# Reading a minibinder interface, side chain by side chain

Our target was phosphoglycerate mutase from *Paenibacillus*: MIIGLVRHFKVTYKPISTWMNSEEFNQWIEEYNKSGVSPPESTGHGVEWNMCLSSDLSRATVTAEMLHKGQIIKTDQLREIAMRSVTSTQIKLHYYMWLFIIRIAWLVSHKSQDETKAETILRAKQVVDQIEENDKGSNILVVSHGAFMRVLYQELIRRGYKGRGFAKPKNGKLYTFEKK

The starting minibinder, our first template: MPRRALDALLRILSRRPAFRRRVVRNAAEALEGDPESEAAVRRYEARRSASDRISADEVDVLEHFFLWSLSYHQ

Backbone model:
């Protein structure tokens, strides 16, 4: 079995204002989630996949449809790690600061986030279980998101898969993993 | 702008050494296996201490984690 991980193509949305209070930051996340992608000039990787598993978020499903013409199964189990502001405030912060703060909150299992690190690890285990329910000769394409793909990668390595590692996967780049 | 956000975090963390050490340790774990972060993570793991002062090794780990945390803005 060969498992290919791909992060969705780069999102086209750019906010009008980069400094946001908590409500504006949560609204930015909603607009980002609705936005389209900017695919590269060449979208294919030259690999034939038996099946594609995709996050059900539109940026991932659009990417999957550009990369694979066969069966695509959409699942919320491949979504990006859930995000929202850590507190309600009228104080404006640069949205990069909000992004950083929420990842620290997730890293330490802070109650402000809908998903803890432990819950994210369990979700990754369930996704790999689903992938491994397929025939061992199958090649499976997985289209997901930057942070969640890191947790998937760690689970694949834990199960004995071999492949090139990453902390921040490049948009649209194929990362392949194989178990003897 | 990414540096200003990191500098603000470093100031907050410097006032809470036990929390800082927890954050940096968990960040190093999250970066495990990344080729671009490998040297920074190795130096941090080899030289980590209970000092109340943030080290250059801890700053390096946080910089790599900060860049990772911005992944969905692209």
């Amino acid at each position: 079995m060969i498992i290919g991980l791909v992060r969705h193509f780069k999102v086209t949305y750019k906010p009008i204002s980069t400094w946001m209070n908590s409500e504006e930051f949560n609204q930015w996340i909603e607009e980002y989630n609705k936005s389209g992608v900017s695919p590269p000039e060449s979208t294919g990787h030259g690999v034939e996949w038996n099946m594609c598993l995709s996050s059900d978020l539109s940026r991932a499903t659009v990417t999957a449809e550009m990369l694979h013409k066969g069966q695509i199964i959409k699942t919320d189990q491949l979504r990006e790690i859930a995000m929202r502001s850590v507190t309600s405030t009228q104080i404006k912060l640069h949205y990069y600061m909000w992004l950083f703060i929420i990842r620290i909150a997730w890293l330490v299992s802070h109650k402000s986030q809908d998903e803890t690190k432990a819950e994210t690890i369990l979700r990754a285990k369930q996704v790999v279980d689903q992938i491994e329910e397929n025939d061992k000769g199958s090649n499976i394409l997985v289209v997901s998101h930057g942070a969640f793909m890191r947790v998937l990668y760690q689970e694949l390595i834990r199960r004995g898969y071999k492949g090139r590692g990453f902390a921040k996967p490049k948009n649209g780049k194929l990362y392949t993993f194989e178990k003897k | 702008m990414p540096r200003r956000a990191l500098d603000a975090l470093l100031r907050i963390l410097s006032r809470r050494p036990a929390f800082r050490r927890r954050v940096v340790r968990n960040a190093a774990e999250a970066l495990e296996g990344d080729p671009e972060s490998e040297a920074a993570v190795r130096r941090y793991e080899a030289r980590r201490s209970a000092s109340d002062r943030i080290s250059a090794d801890e700053v390096d780990v946080l910089e790599h984690f900060f860049l990772w945390s911005l992944s969905y803005h692209q």

Every structure and binding outcome here was computed, and nothing was measured.

## 1. E32G and L62I

We began with E32G and L62I. Binder Glu32 hydrogen-bonded through its backbone to target Arg150, while binder Leu62 grazed target Phe100. What the pair produced was essentially unaltered predicted binding, so the template stayed. Gly32 kept the bond, presumably because it required no side chain, and Ile62 settled against Phe100 without evident benefit.

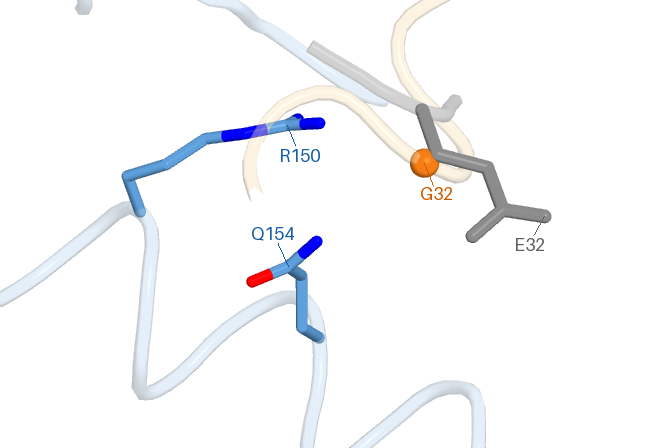
E32G beside target Arg150 and Gln154, with the old side chain gray, the new residue orange and the target blue. Throughout, dashed lines are the polar contacts of just the one model drawn; a bond that most other predictions lack is treated as absent in the text.

## 2. R22K

In the binder's second helix, Arg22 leaned on target Val108 and hydrogen-bonded to its backbone. Predicted binding after R22K was on par with that of the template, which we kept. Lysine preserved the packing but lost the bond, suggesting that the bond contributed little.

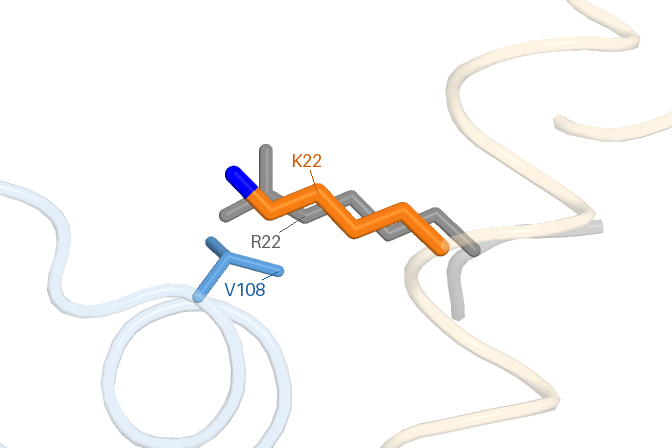
R22K beside target Val108.

## 3. H73F

Near the binder's tail, His73 rested against target Tyr95 and Tyr96. Against the template, H73F likely tied on modelled binding and was not retained. Phenylalanine instead met target Trp28, Ile29, Tyr32, Met83 and Leu99, while binder Tyr72 let go of Leu99. Perhaps the rearrangement gave up as much as it gained.

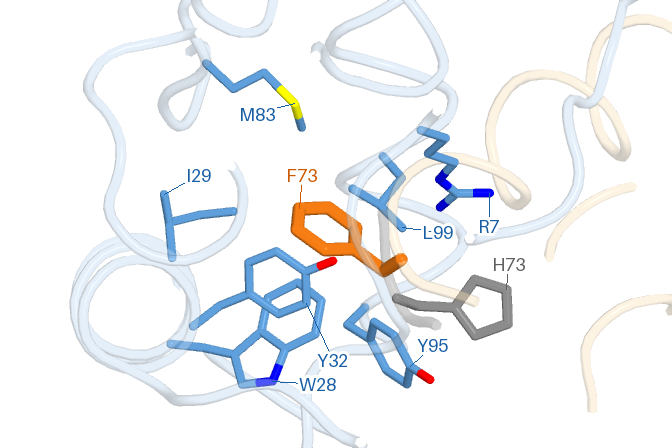
H73F with target Arg7, Trp28, Ile29, Tyr32, Met83, Tyr95 and Leu99.

## 4. E29H and F65D

This mutant combined E29H with F65D. Binder Glu29 had a salt bridge to target Lys117 and a backbone bond to Gln154; binder Phe65 covered target Phe100, Arg103, Ile104 and Leu107. The verdict was greatly reduced predicted binding, and the template stood. The mutant could not be placed reliably on the target. Burying aspartate in a greasy patch was a plausible cause, though losing the salt bridge could also have mattered.

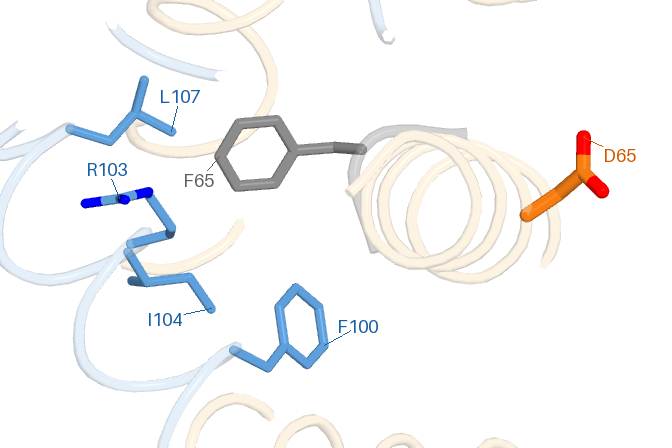
F65D laid onto the earlier design's pose, with target Phe100, Arg103, Ile104 and Leu107.

## 5. A30L

Late in the second helix, binder Ala30 offered only a backbone hydrogen bond to target Arg150. For A30L, the predicted binding verdict was strongly favorable, and this mutant became the template. Leucine packed against target Trp106 and Arg150, and its backbone bonded to both Arg150 and Gln154. The longer hydrophobic side chain probably filled space that alanine had left open.

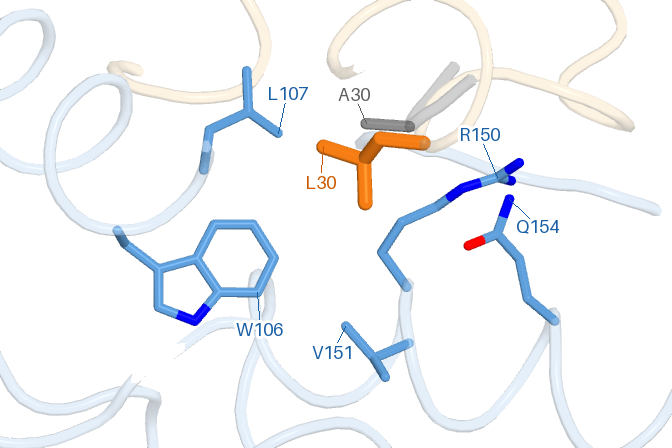
A30L among target Trp106, Leu107, Arg150, Val151 and Gln154.

## 6. E36L and F66I

Next came E36L and F66I. Binder Glu36 formed a salt bridge with target Lys168, and binder Phe66 lay against target Phe100. What these substitutions produced was much weaker predicted binding, so neither stayed. Leu36 merely brushed target Ala167. Ile66 still reached Phe100, but binder Leu6 no longer did. Losing the charge pair, the aromatic ring or both may have been responsible.

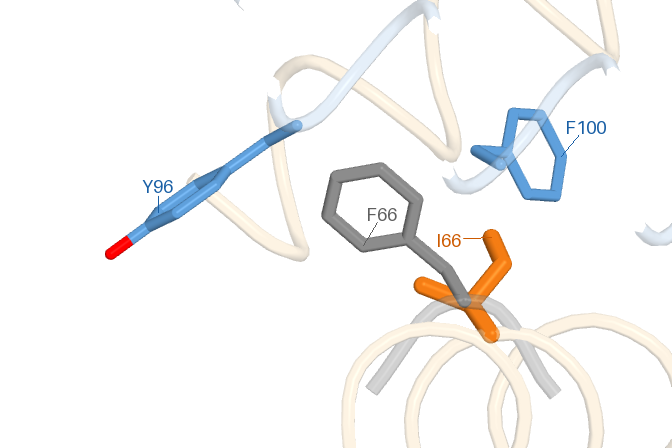
F66I beside target Tyr96 and Phe100.

## 7. L31Y and Y72V

Binder Leu31 and Tyr72 made backbone hydrogen bonds to target Arg150 and Tyr32, respectively. Computed binding after L31Y and Y72V was worse than the template's, and both were dropped. Val72 kept its bond and touched target Glu80, Met83 and Leu99. Tyr31 traded its bond for packing against target Arg150 and Ala167, and binder Glu36 lost its salt bridge. The ring may have displaced the neighboring loop, although the two effects could not be separated.

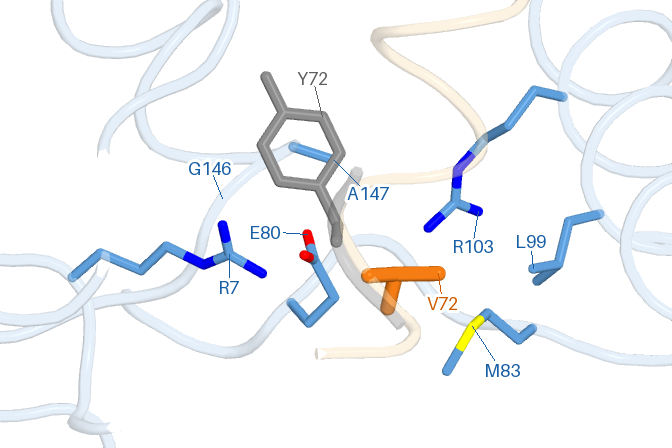
Y72V with target residues including Arg7, Glu80, Met83 and Leu99.

## 8. E32M

We returned to binder Glu32, whose backbone bonded to target Arg150. Against the template, E32M likely tied on predicted binding and was set aside. Methionine kept that bond and added another from its backbone to target Gln154. As with glycine, the side chain's identity seemed to matter little.

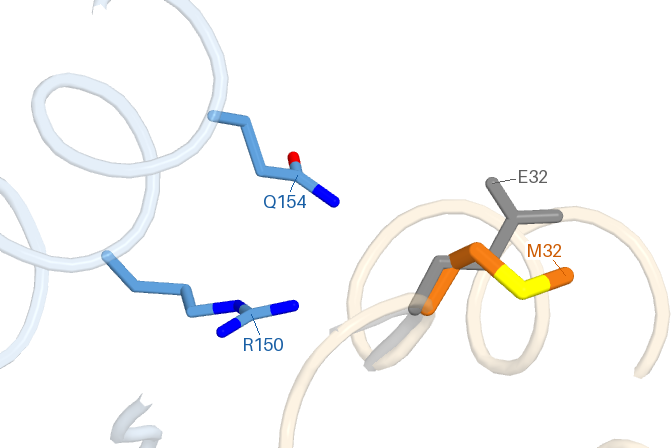
E32M beside target Arg150 and Gln154.

## 9. P2K and L70I

Binder Pro2, in the first helix, touched target Tyr96; binder Leu70, in the fourth, touched both Tyr96 and Leu99. The verdict on P2K with L70I was improved predicted binding, and both entered the template. Yet Lys2 and Ile70 kept exactly the same partners. The contacts did not explain the gain, and neither substitution could be credited alone.

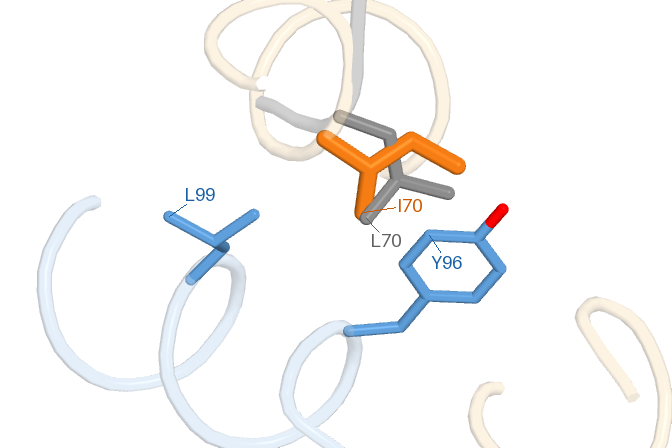
L70I beside target Tyr96 and Leu99.

## 10. L9N and F65I

Binder Leu9 sat against target Met97, Phe100 and Ile101, while binder Phe65 spanned target Phe100, Arg103, Ile104 and Leu107. For L9N with F65I, the computed binding verdict was unfavorable, leaving the template in place. Each new residue reached only Phe100, and binder Trp68 lost its hold on target Ala167. Isoleucine may have been too small to replace the ring, though asparagine's share remained unknown.

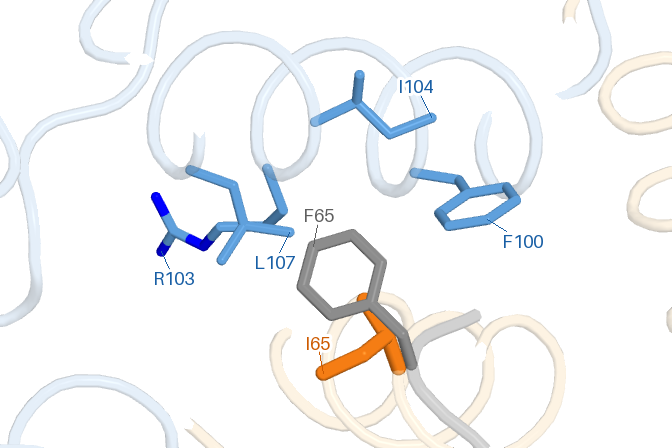
F65I with target Phe100, Arg103, Ile104 and Leu107.

## 11. L31G and L62Y

Recall that binder Leu31 bonded through its backbone to target Arg150, and binder Leu62 hardly reached target Phe100. What L31G and L62Y produced was weaker modelled binding, so we kept neither. Tyr62 packed against Phe100, but Gly31 lost the bond, and binder Asp34 and Pro35 shed contacts along target Gly165 to Ala167. Glycine's flexibility may have loosened that stretch, though tyrosine could have contributed to the loss.

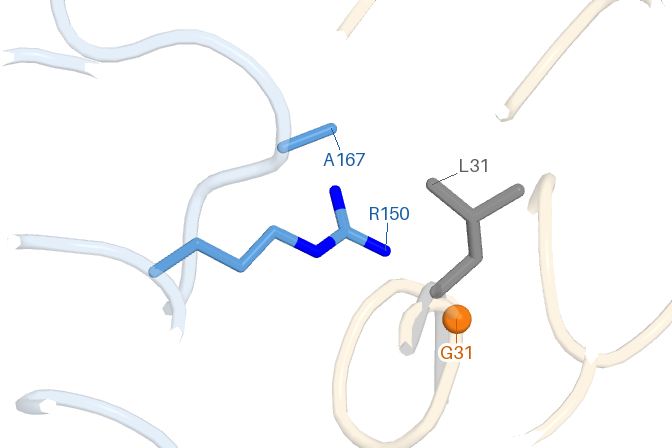
L31G beside target Arg150 and Ala167.

## 12. A5V and L9G

Both A5V and L9G fell in the binder's first helix, where Ala5 touched target Met97 and Leu9 touched target Met97, Phe100 and Ile101. Predicted binding after the pair was better than the template's, and this mutant took its place. Val5 spread across target His94, Tyr96 and Met97, while Gly9 made only glancing contact. Valine's broader packing may have outweighed the missing leucine, but neither substitution was tried alone.

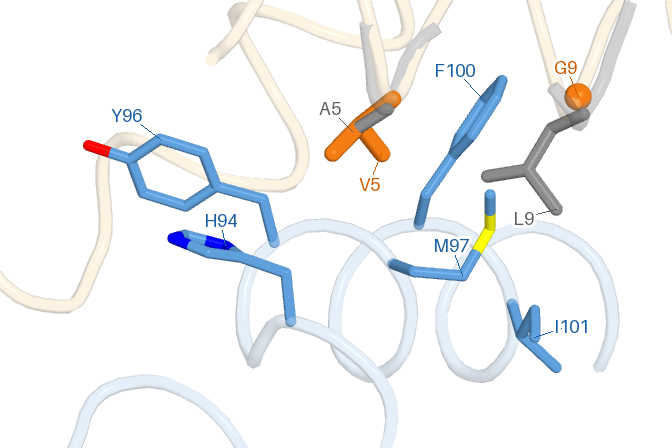
A5V and L9G with target His94, Tyr96, Met97, Phe100 and Ile101.

## 13. F65Y and L67W

In the fourth helix, binder Phe65 covered its patch around target Ile104, and binder Leu67 skimmed target Lys168. Against the template, F65Y with L67W likely tied on computed binding and was not adopted. Tyr65 gave up target Phe100, kept Arg103, Ile104 and Leu107, and hydrogen-bonded to the Arg103 backbone. Trp67 remained at the margin. Set beside aspartate and isoleucine, tyrosine suggested that an aromatic ring suited position 65.

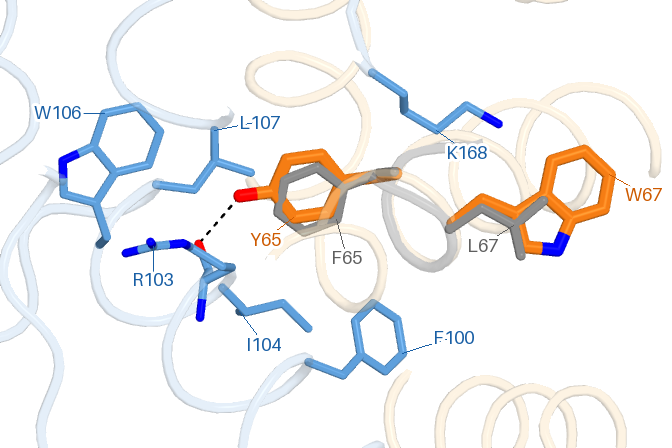
F65Y and L67W with target Phe100, Arg103, Ile104, Trp106, Leu107 and Lys168.

## 14. L6V and V23A

Binder Leu6 rested on target Phe100, and binder Val23 on target Ile104. The verdict on L6V with V23A was reduced predicted binding, so the template held. Val6 had no consistent partner, and Ala23 only grazed target Ile104, Leu107 and Val108. The shorter side chains probably left this hydrophobic surface less well covered.

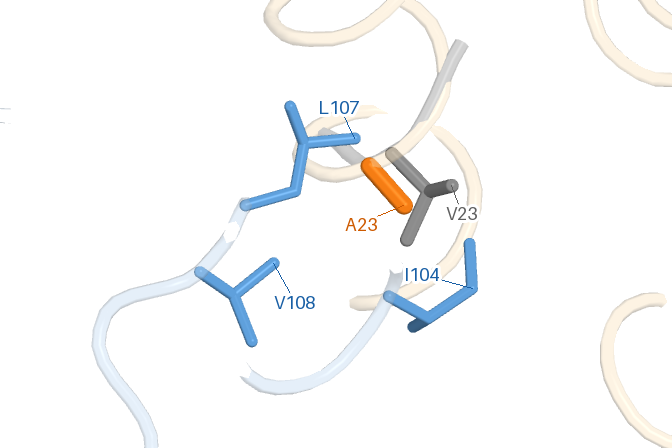
V23A beside target Ile104, Leu107 and Val108.

## 15. M1R and V23W

Binder Met1 lay against target Trp19 and His94, and binder Val23 against target Ile104. For M1R with V23W, the predicted binding verdict was strongly unfavorable, and both were discarded. Arg1 kept His94 but exchanged Trp19 for target Tyr96, while Trp23 reached target Phe100 as well as Ile104. Added charge or a crowded fit might have hurt, but the contacts alone did not account for so large a drop.

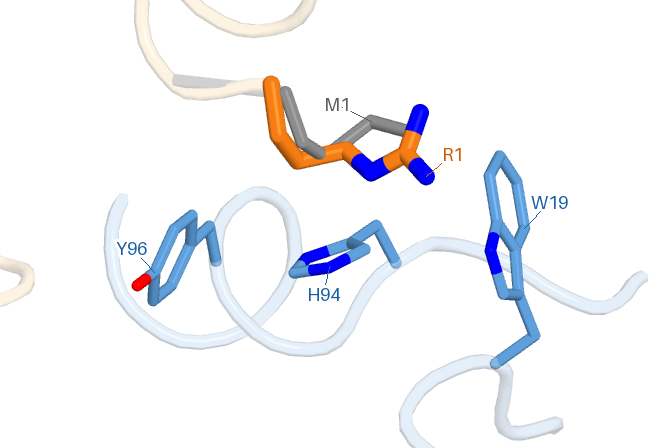
M1R with target Trp19, His94 and Tyr96.

## 16. L67V

Binder Leu67 scarcely met target Lys168. What L67V produced was practically unaltered modelled binding, and leucine stayed. Valine did pack against Lys168, but together with the earlier tryptophan, it suggested a tolerant position at the interface's edge.

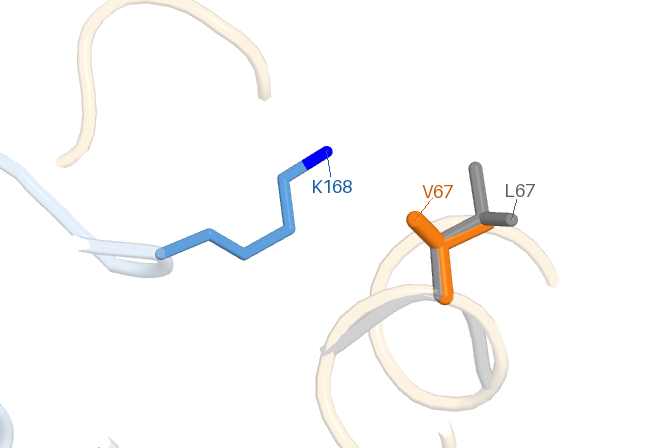
L67V beside target Lys168.

## 17. L31W

Here binder Leu31, with its backbone bond to target Arg150, changed alone. Predicted binding after L31W was worse than that of the template, which remained. Tryptophan packed against target Arg150 and Ala167, but the backbone bond disappeared, as did binder Glu36's salt bridge and binder Trp68's bond to Ala167. Considering tyrosine and glycine too, leucine seemed the best size to support this polar network.

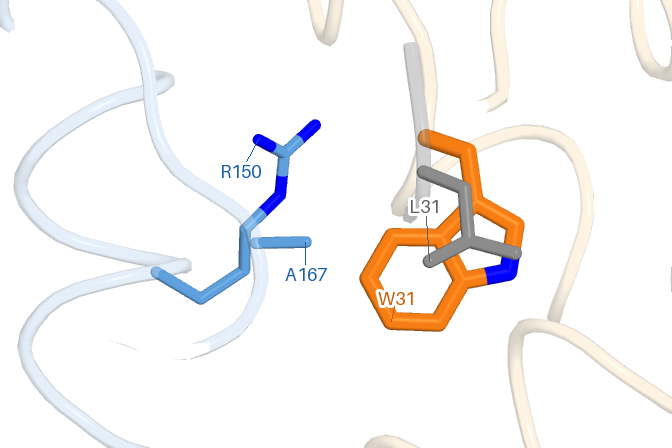
L31W beside target Arg150 and Ala167.

## What the predictions favored

The best design carried P2K, A5V, L9G, A30L and L70I. Its interface was modelled with confidence, and it was predicted to bind far better than the start.

Its sequence: MKRRVLDAGLRILSRRPAFRRRVVRNAAELLEGDPESEAAVRRYEARRSASDRISADEVDVLEHFFLWSISYHQ

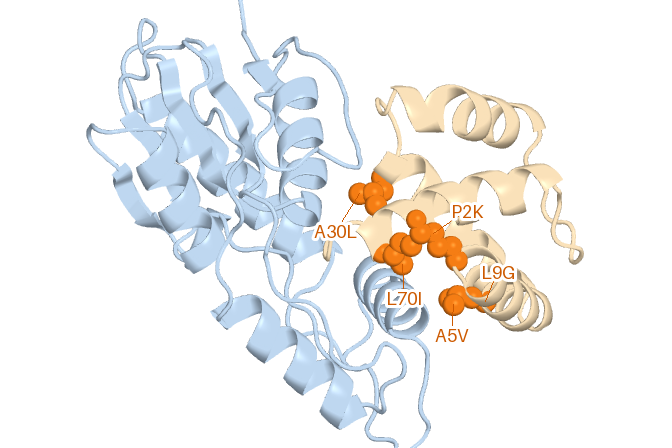
The whole final complex, with the target pale blue, the binder pale orange and side chains that differ from the start as orange spheres.

So what did this target want? The predictions favored hydrophobic cover along its helix from Tyr96 to Val108. The clearest gain was leucine at binder position 30, against target Trp106 and Arg150. Paired substitutions pointed, less firmly, to aromatic rings at binder positions 65 and 66, methionine at 1, leucine at 6 and valine at 23. Lys2 with Ile70, and Val5 with Gly9, were favored as pairs.

Around that core, binder Trp68 lay among target Arg103, Trp106, Arg150 and Ala167, though it was never varied. Binder Glu29 and Glu36 paired with target Lys117 and Lys168, and the binder's backbone from 29 to 33 bonded to target Arg150, Tyr153 and Gln154, apparently supported by binder Leu31. Binder positions 22, 32, 67 and 73 tolerated the replacements tried.

The predictions argued against tryptophan at binder position 31 and, more tentatively, against tyrosine or glycine there, charge at 1 or 65, shrinking 6, resizing 23, or giving up the salt bridges or the rings at 65 and 66. They favored added packing where the surrounding hydrogen bonds and charge pairs survived.